# Side-chain replacements in a minibinder against a putative exonuclease

The target was a putative exonuclease from Vapseptimavirus VAP7.

Target sequence: MVGLNSLKTLKQERLIRSRTFQHRPVPVIELNCTTTDNGRWYELPGSSEKLFSITTMLSKTSDDDWLLEWREALGAEKADEETERACVRGEAVHEACEYYINNDPMEKVYKRAGAYHYLFDQIKKHLDKHLGLVICQEIPLHSKVMRLAGRVDLIAFWKGELYIIDFKTSNNYKDREKTEDYGIQLAAYSQCFFEMYGIRIKKFINIISCEQRKDANLIEYTWDEMAPLLAKRVAQFHSLPQS

Starting binder: MERKELLKEIKEKVKELKKYEDNKKFKDLFKFFMELYKDIQDYKSLKKIRSFLIGLKILLNRIESYEEEKKK

Predicted starting complex, target first:
């Protein structure tokens, strides 16, 4: 039988940090960011050249049939409510992960996770096990070659190898076919990092905490498998009419 | 077979693309595609080979359209 002391001990265990993380950050090149209804773009200091966000490129070149079908099935009002809920969930978990990796007090981490603390916990156990030296977190990356930019979640050693690591939340597990755009996004970050710092990061991972499961869904990608797909999307994007 | 035919067509499109290697407007995209082309023989998935070929065709059409507009 679980007593009051056992419940108190479980709460106290969440307040105790499991480990700390070491950081060796790369120099940051800040970008100016502009967001509109038509997309997000970045500009280097002293340059007027627009570097569209990687997510804008993916949005403008993706097949949206599944999104339209989902909205029709659910209804526009309920779809907007679910989109808003998913956004709030994603921000809470993502920022909780950021605070945790920054070695912030666990009170701050769990306050940020809020109702989504269990989704953060799904990710935390993998971070505790596998995350090593952190190279950068939440910094802008850009590519002059692709004329794209974005803000990367995390680049760090993972199981002893350098990875691009991206946190997601979802209702349930997704297979690799449905996460292809996530892999292309990570390949785009790999190209940015290569151009900026001279290192080709070849391994990427999504860590996707799932509301309907007990553990995160871990999906790995490589540069070699994603780069041809990235090349196609980049060419498509630059062939679109520009306003 | 299909892989061999796709790689042959990629080689032909790369040859066409190289005619424009001095085009300053597209030099960065050209460089990006040429770096990926170096490894094309190592791609095992036909989907990935087709994706690269589609990207090449799109880029070529864009460059050719740009060059035709310059002549007018």
């Amino acid at each position: 039988m679980v007593g009051l002391n056992s419940l108190k001990t479980l709460k106290q265990e969440r307040l105790i940090r499991s480990r700390t993380f070491q950081h060796r950050p790369v120099p940051v090149i800040e970008l100016n960011c502009t967001t509109t209804d038509n997309g997000r773009w970045y500009e280097l200091p002293g340059s007027s050249e627009k570097l569209f966000s990687i997510t804008t490129m993916l949005s403008k070149t993706s097949d949206d049939d599944w999104l339209l079908e989902w909205r029709e099935a659910l209804g526009a009002e309920k779809a907007d409510e679910e989109t808003e809920r998913a956004c709030v969930r994603g921000e809470a978990v993502h920022e909780a992960c950021e605070y945790y990796i920054n070695n912030d007090p666990m009170e701050k981490v769990y306050k940020r996770a809020g109702a989504y603390h269990y989704l953060f916990d799904q990710i935390k156990k993998h971070l505790d096990k596998h995350l090593g030296l952190v190279i950068c977190q939440e910094i802008p990356l850009h590519s002059k070659v692709m004329r794209l930019a974005g803000r990367v979640d995390l680049i760090a050693f993972w199981k002893g190898e350098l990875y691009i690591i991206d946190f997601k939340t979802s209702n349930n597990y997704k297979d690799r076919e449905k996460t292809e755009d996530y892999g292309i996004q990570l390949a785009a970050y790999s190209q940015c990092f290569f151009e900026m710092y001279g290192i080709r990061i070849k391994k990427f991972i999504n860590i996707i905490s799932c509301e309907q499961r007990k553990d995160a869904n871990l999906i790995e990608y490589t540069w070699d498998e994603m780069a041809p797909l990235l090349a196609k999307r980049v060419a498509q994007f630059h062939s679109l009419p520009q306003s | 077979m299909e892989r061999k035919e796709l790689l042959k067509e990629i080689k032909e499109k790369v040859k066409e693309l190289k005619k424009y290697e001095d085009n300053k407007k597209f030099k960065d995209l050209f460089k990006f595609f040429m770096e990926l082309y170096k490894d094309i023989q190592d791609y095992k998935s036909l989907k990935k080979i087709r994706s690269f070929l589609i990207g090449l065709k799109i880029l070529l059409n864009r460059i050719e359209s740009y060059e035709e507009e310059k002549k007018k």

Every structure and outcome described here came from computational prediction, and none was measured at the bench.

## Mutant 1

The binder received arginine in place of Leu29 and lysine in place of Tyr43, and the predicted verdict was strongly destabilizing for binding. Leu29, on helix 2, had rested against the target's His238, and Tyr43, in the following loop, against the target's Pro228. The mutant could not be placed reliably. Charged side chains may have suited these ring contacts poorly, and the starting binder remained the working design.

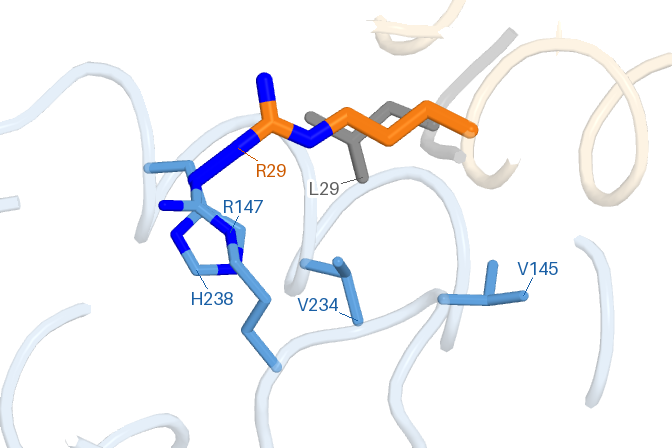
Arginine in place of Leu29 near the target's Val145, Arg147, Val234 and His238, with the old side chain gray, the new one orange and target residues blue. The close-ups each come from a single predicted structure, whose polar contacts are dashed; the text counts only contacts that most of the models share.

## Mutant 2

With tryptophan in place of Phe32 and arginine in place of Lys48, the predicted consequence for complex formation was a large gain. Phe32, on helix 2, had lain against the target's Val145, Gln191, Leu230 and Ala231. Tryptophan kept these neighbours, reached Met146 and Val234, and hydrogen-bonded to Gln191. Arg48, on helix 3, retained the target's Glu225 and Pro228 but lost Leu229, while the binder's Leu36 eased away from Trp223 and Ala227.

The larger indole, with its hydrogen-bond donor, plausibly filled this mostly nonpolar site better, although its effect was not separated from that of Arg48. Both replacements entered the working design.

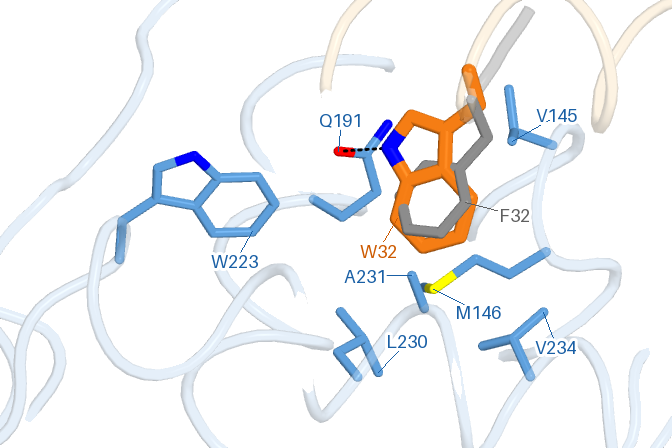
Tryptophan in place of Phe32 among the target's Val145, Met146, Gln191, Leu230, Ala231 and Val234.

## Mutant 3

Threonine in place of Arg48 and glutamine in place of Arg62 seemed to diminish predicted affinity sharply. Thr48 kept the target's Pro228 but lost Glu225. Further along helix 3, Gln62 still touched the target's Ser239 but lacked the arginine's hydrogen bond to the His238 backbone. The binder also shifted, perhaps because both ends of this helix had loosened. Neither replacement was kept.

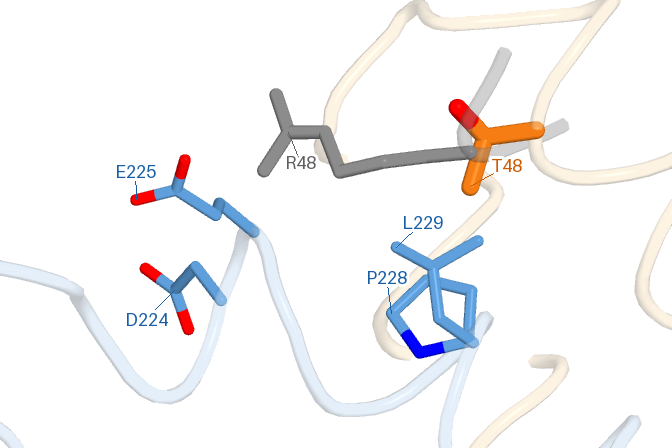
Threonine in place of Arg48 beside the target's Glu225, Pro228 and Leu229.

## Mutant 4

Once the binder acquired histidine in place of Asp28 and glycine in place of Ser51, the complex was expected to be much less stable. His28 met the target's Val145, as aspartate had. Ser51 had nestled against the target's Leu229 and Lys232, whereas glycine only grazed Pro228 and Lys232. Lost packing and glycine's tendency to weaken a helix offered a likely explanation. The working design stood.

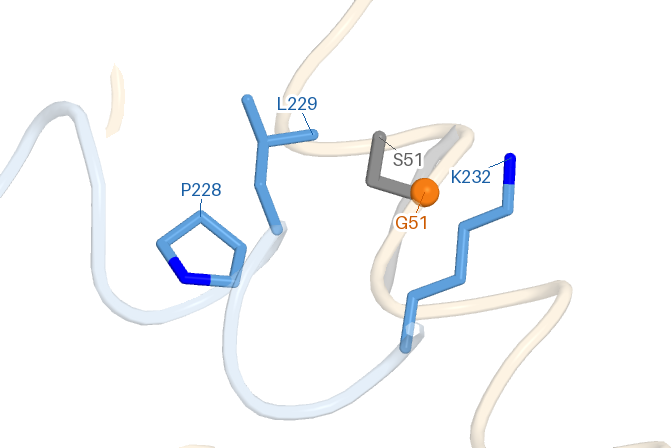
Glycine in place of Ser51 near the target's Pro228, Leu229 and Lys232.

## Mutant 5

This mutant carried glutamine in place of Leu36 and glutamate in place of Arg62, a pair predicted to be highly destabilizing for binding. No dependable arrangement of the complex emerged. Leu36 had only brushed the target's Trp223, Ala227 and Ala231, but a polar amide may have been unwelcome there. Glutamate, for its part, could not donate the hydrogen bond that Arg62 had made to the backbone of the target's His238. Both were dropped.

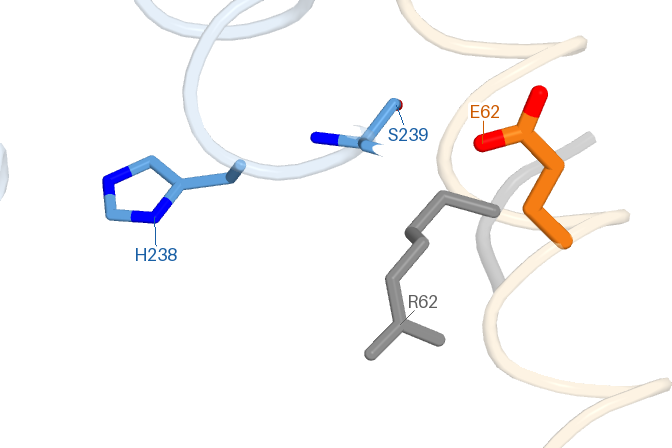
Glutamate in place of Arg62 near the target's His238 and Ser239, with the mutant laid onto the earlier design's pose.

## Mutant 6

Methionine in place of Leu29 and lysine in place of Asp42 brought a predicted gain in complex formation. Methionine settled against the target's Val234 instead of Val145 and His238. At the end of helix 2, Asp42 had lacked a lasting partner, and lysine made glancing contact with the target's Asp224.

A flexible nonpolar chain at 29, or removal of a negative charge near Asp224, could have helped. The gain came even though the binder's Arg62 lost its backbone hydrogen bond and approached the target's positively charged Arg147. This mutant became the working design.

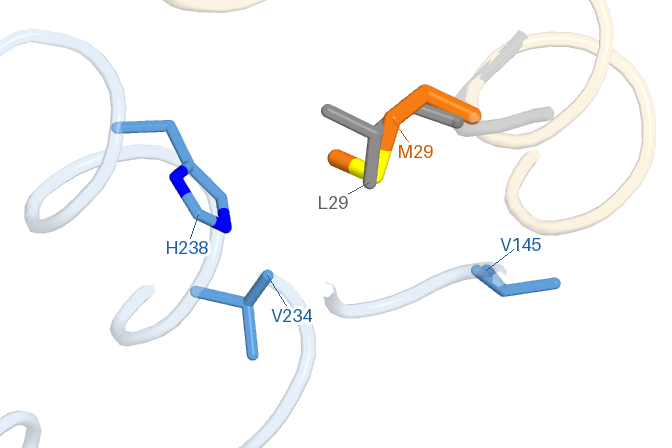
Methionine in place of Leu29 near the target's Val145, Val234 and His238.

## Mutant 7

Alanine in place of Tyr43 and valine in place of Ile54 appeared to leave predicted affinity roughly intact. Alanine gave up the target's Pro228, but the binder's Ile40 came into contact with it, possibly compensating. Valine leaned on the target's Lys232 just as isoleucine had. The binder's Arg48 also lost its salt bridge and backbone hydrogen bond with the target's Glu225, at no evident net cost. The working design was unchanged.

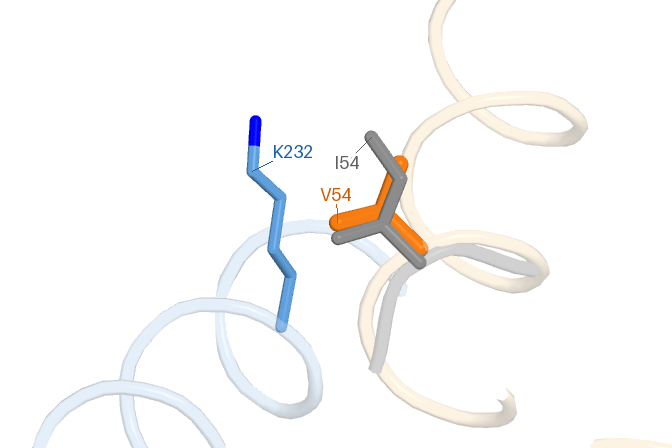
Valine in place of Ile54 against the target's Lys232.

## Mutant 8

Given isoleucine in place of Trp32 and tyrosine in place of Lys47, the binder was expected to form a far less stable complex. Its position on the target became uncertain. Isoleucine had neither the indole's breadth nor its donor for the target's Gln191, and tyrosine could not reproduce the salt bridge from Lys47, on helix 3, to the target's Glu180. Either loss might have sufficed, and neither replacement went forward.

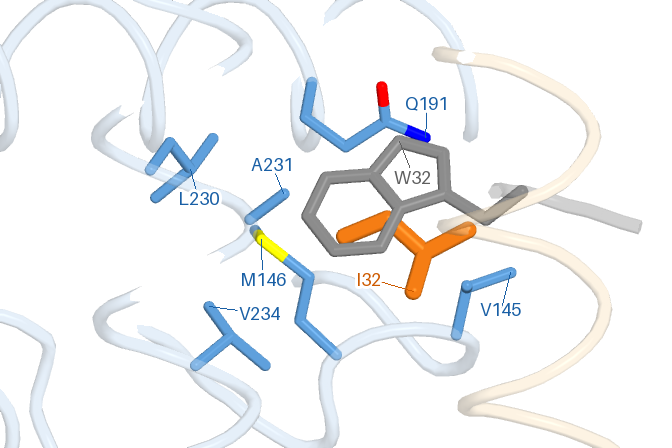
Isoleucine in place of Trp32 among the target's Val145, Met146, Gln191, Leu230, Ala231 and Val234.

## Mutant 9

Asparagine in place of Leu36 and threonine in place of Ile58 were judged by the prediction to destabilize binding severely. Leu36 had contacted the target's Trp223, and Ile58, on helix 3, had covered the target's Ala235 and Gln236. No convincing binding geometry remained. Smaller, more polar side chains probably eroded the nonpolar face shared by the two helices. Both were discarded.

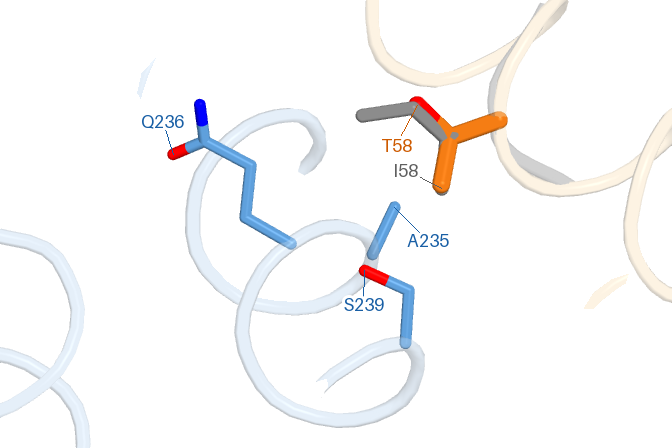
Threonine in place of Ile58 near the target's Ala235, Gln236 and Ser239, with the mutant laid onto the earlier design's pose.

## Mutant 10

For tryptophan in place of Asp28 and phenylalanine in place of Lys47, the computed result was a large loss in complex formation. Trp28 found no partner beyond the target's Val145. Phe47 lay against the target's Glu180 and Leu229 but could form no salt bridge, and the binder's Arg62 left the target's Ser239. The added aromatic surface seemed a poor exchange for the charge pair, and the working design was retained.

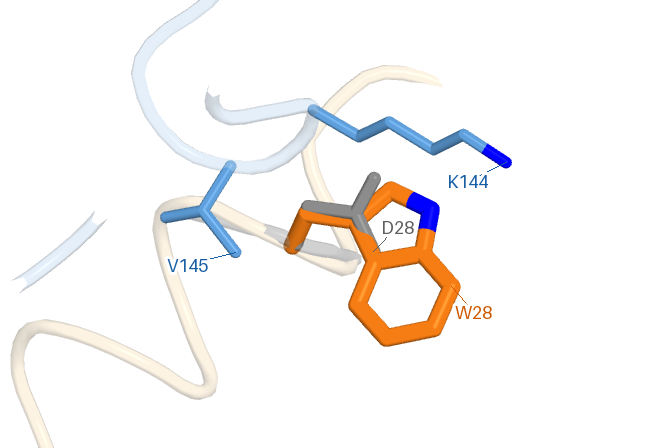
Tryptophan in place of Asp28 beside the target's Lys144 and Val145.

## Mutant 11

Serine in place of Arg48 and lysine in place of Ser65 seemed to enhance predicted affinity. Serine surrendered the salt bridge to the target's Glu225 but kept the hydrogen bond to its backbone and the contact with Pro228. Position 65, on helix 3, had no persistent target contact before or after. Elsewhere, the binder's Met29 gained the target's His238, and Lys42 and Tyr43 settled against Asp224.

A short side chain at 48 may have allowed closer seating. Size alone was no guarantee, since threonine there had fared badly in mutant 3, albeit alongside Gln62. Both replacements joined the working design.

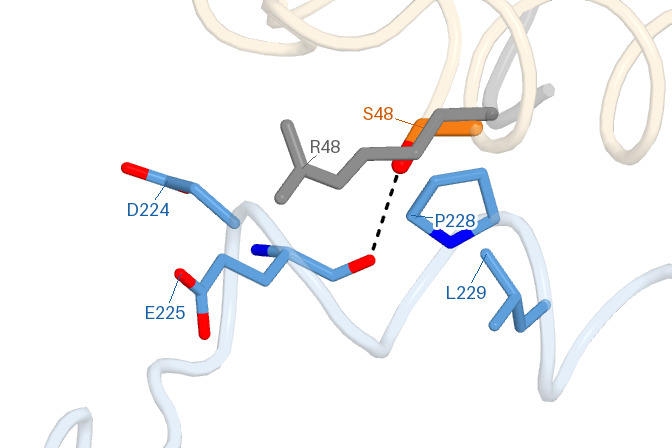
Serine in place of Arg48 beside the target's Asp224, Glu225, Pro228 and Leu229.

## Mutant 12

When the binder took phenylalanine in place of Met29 and isoleucine in place of Gly55, the modelled complex became much less stable. Met29 had fitted against the target's Val234 and His238, while Gly55, on helix 3, had just skimmed Lys232 and Ala235. The mutant had no well-defined position on the target. A rigid ring at 29 or a branched chain at 55 may have crowded the interface, and neither was adopted.

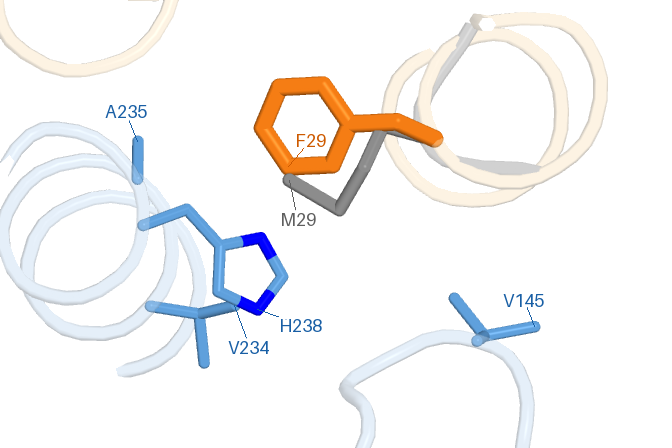
Phenylalanine in place of Met29 near the target's Val234 and His238, with the mutant laid onto the earlier design's pose.

## Mutant 13

The replacements were tyrosine in place of Ser48 and aspartate in place of Ser51, and the predicted verdict was destabilizing for binding. Tyr48 spread over the target's Glu225, Pro228 and Leu229 but lost the backbone hydrogen bond. Asp51 kept serine's contacts and added a salt bridge to the target's Lys232. However, the binder's Met29, Tyr43 and Phe52 lost the target's His238, Asp224 and Pro228, respectively. Local gains apparently came at the expense of the wider fit, so both serines stayed.

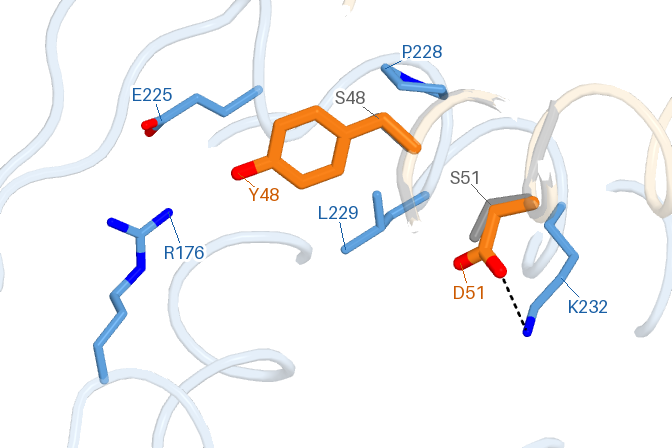
Tyrosine in place of Ser48 and aspartate in place of Ser51 near the target's Glu225, Pro228, Leu229 and Lys232.

## Mutant 14

Asparagine in place of Lys31 and serine in place of Lys42 made essentially no predicted difference to complex formation. Neither residue at 31, on helix 2, engaged the target steadily. Ser42 preserved the contact with the target's Asp224 and removed a positive charge near the target's Lys202. This suggested that position 42 did not require a charge. The working design kept its lysines.

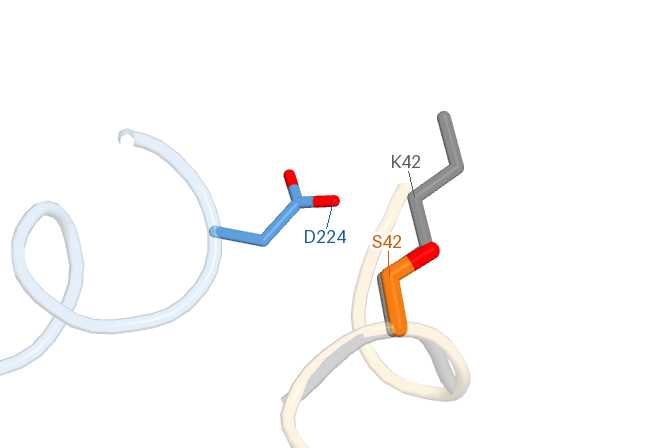
Serine in place of Lys42 beside the target's Asp224.

## Mutant 15

Tryptophan in place of Phe33 and aspartate in place of Lys47 appeared to diminish predicted affinity greatly. The binder adopted a different pose. Phe33, on helix 2, had rested on the target's Ala231, but tryptophan merely grazed Ile199, and Asp47 had no stable partner. Extra bulk at 33, or repulsion between Asp47 and the target's Glu180, could have displaced the binder. Neither replacement was retained.

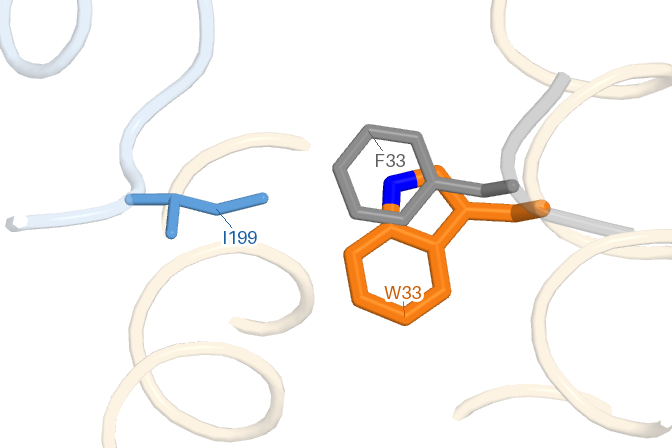
Tryptophan in place of Phe33 near the target's Ile199, with the old binder laid onto the new pose.

## The final design

Mutant 11 was the best overall, with a confidently modelled interface and far better predicted binding than the starting binder. It differed from the start at Met29, Trp32, Lys42, Ser48 and Lys65.

Final sequence: MERKELLKEIKEKVKELKKYEDNKKFKDMFKWFMELYKDIQKYKSLKSIRSFLIGLKILLNRIEKYEEEKKK

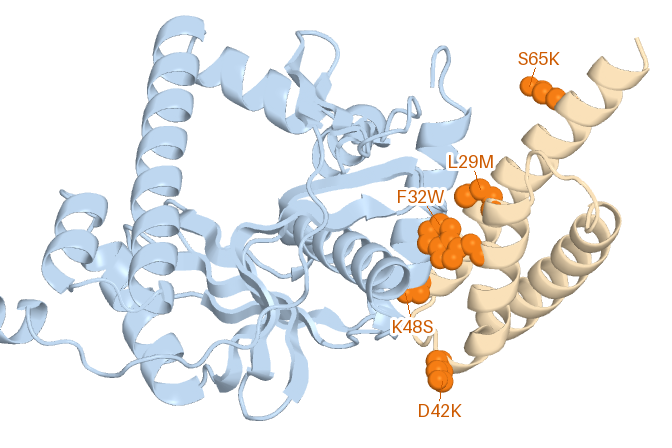
The whole final complex, with the target pale blue, the binder pale orange and the side chains that differ from the start as orange spheres.

## What the predictions favored

Because replacements came in pairs, each preference remained an inference. On helix 2, the predictions favored tryptophan at 32, filling the site around the target's Val145, Met146, Leu230 and Val234 and hydrogen-bonding to Gln191. Around it they favored nonpolar side chains: methionine at 29 against the target's Val234 and His238, phenylalanine at 33 over Ala231, and leucine at 36 against Trp223.

On helix 3, they favored lysine at 47 for the target's Glu180, serine at 48 for the Glu225 backbone, serine at 51 beside Leu229 and Lys232, isoleucine at 58 over Ala235 and Gln236, and arginine at 62 against His238 and Ser239. Binder positions 31, 42, 43 and 54 tolerated some change.

The predictions argued against losing the positive charge at 47 or 62, placing polar side chains at 36 or 58, and putting arginine at 29 or glycine at 51. Larger rings at 28, 29, 33 or 48 and bulk at 55 also accompanied predicted losses.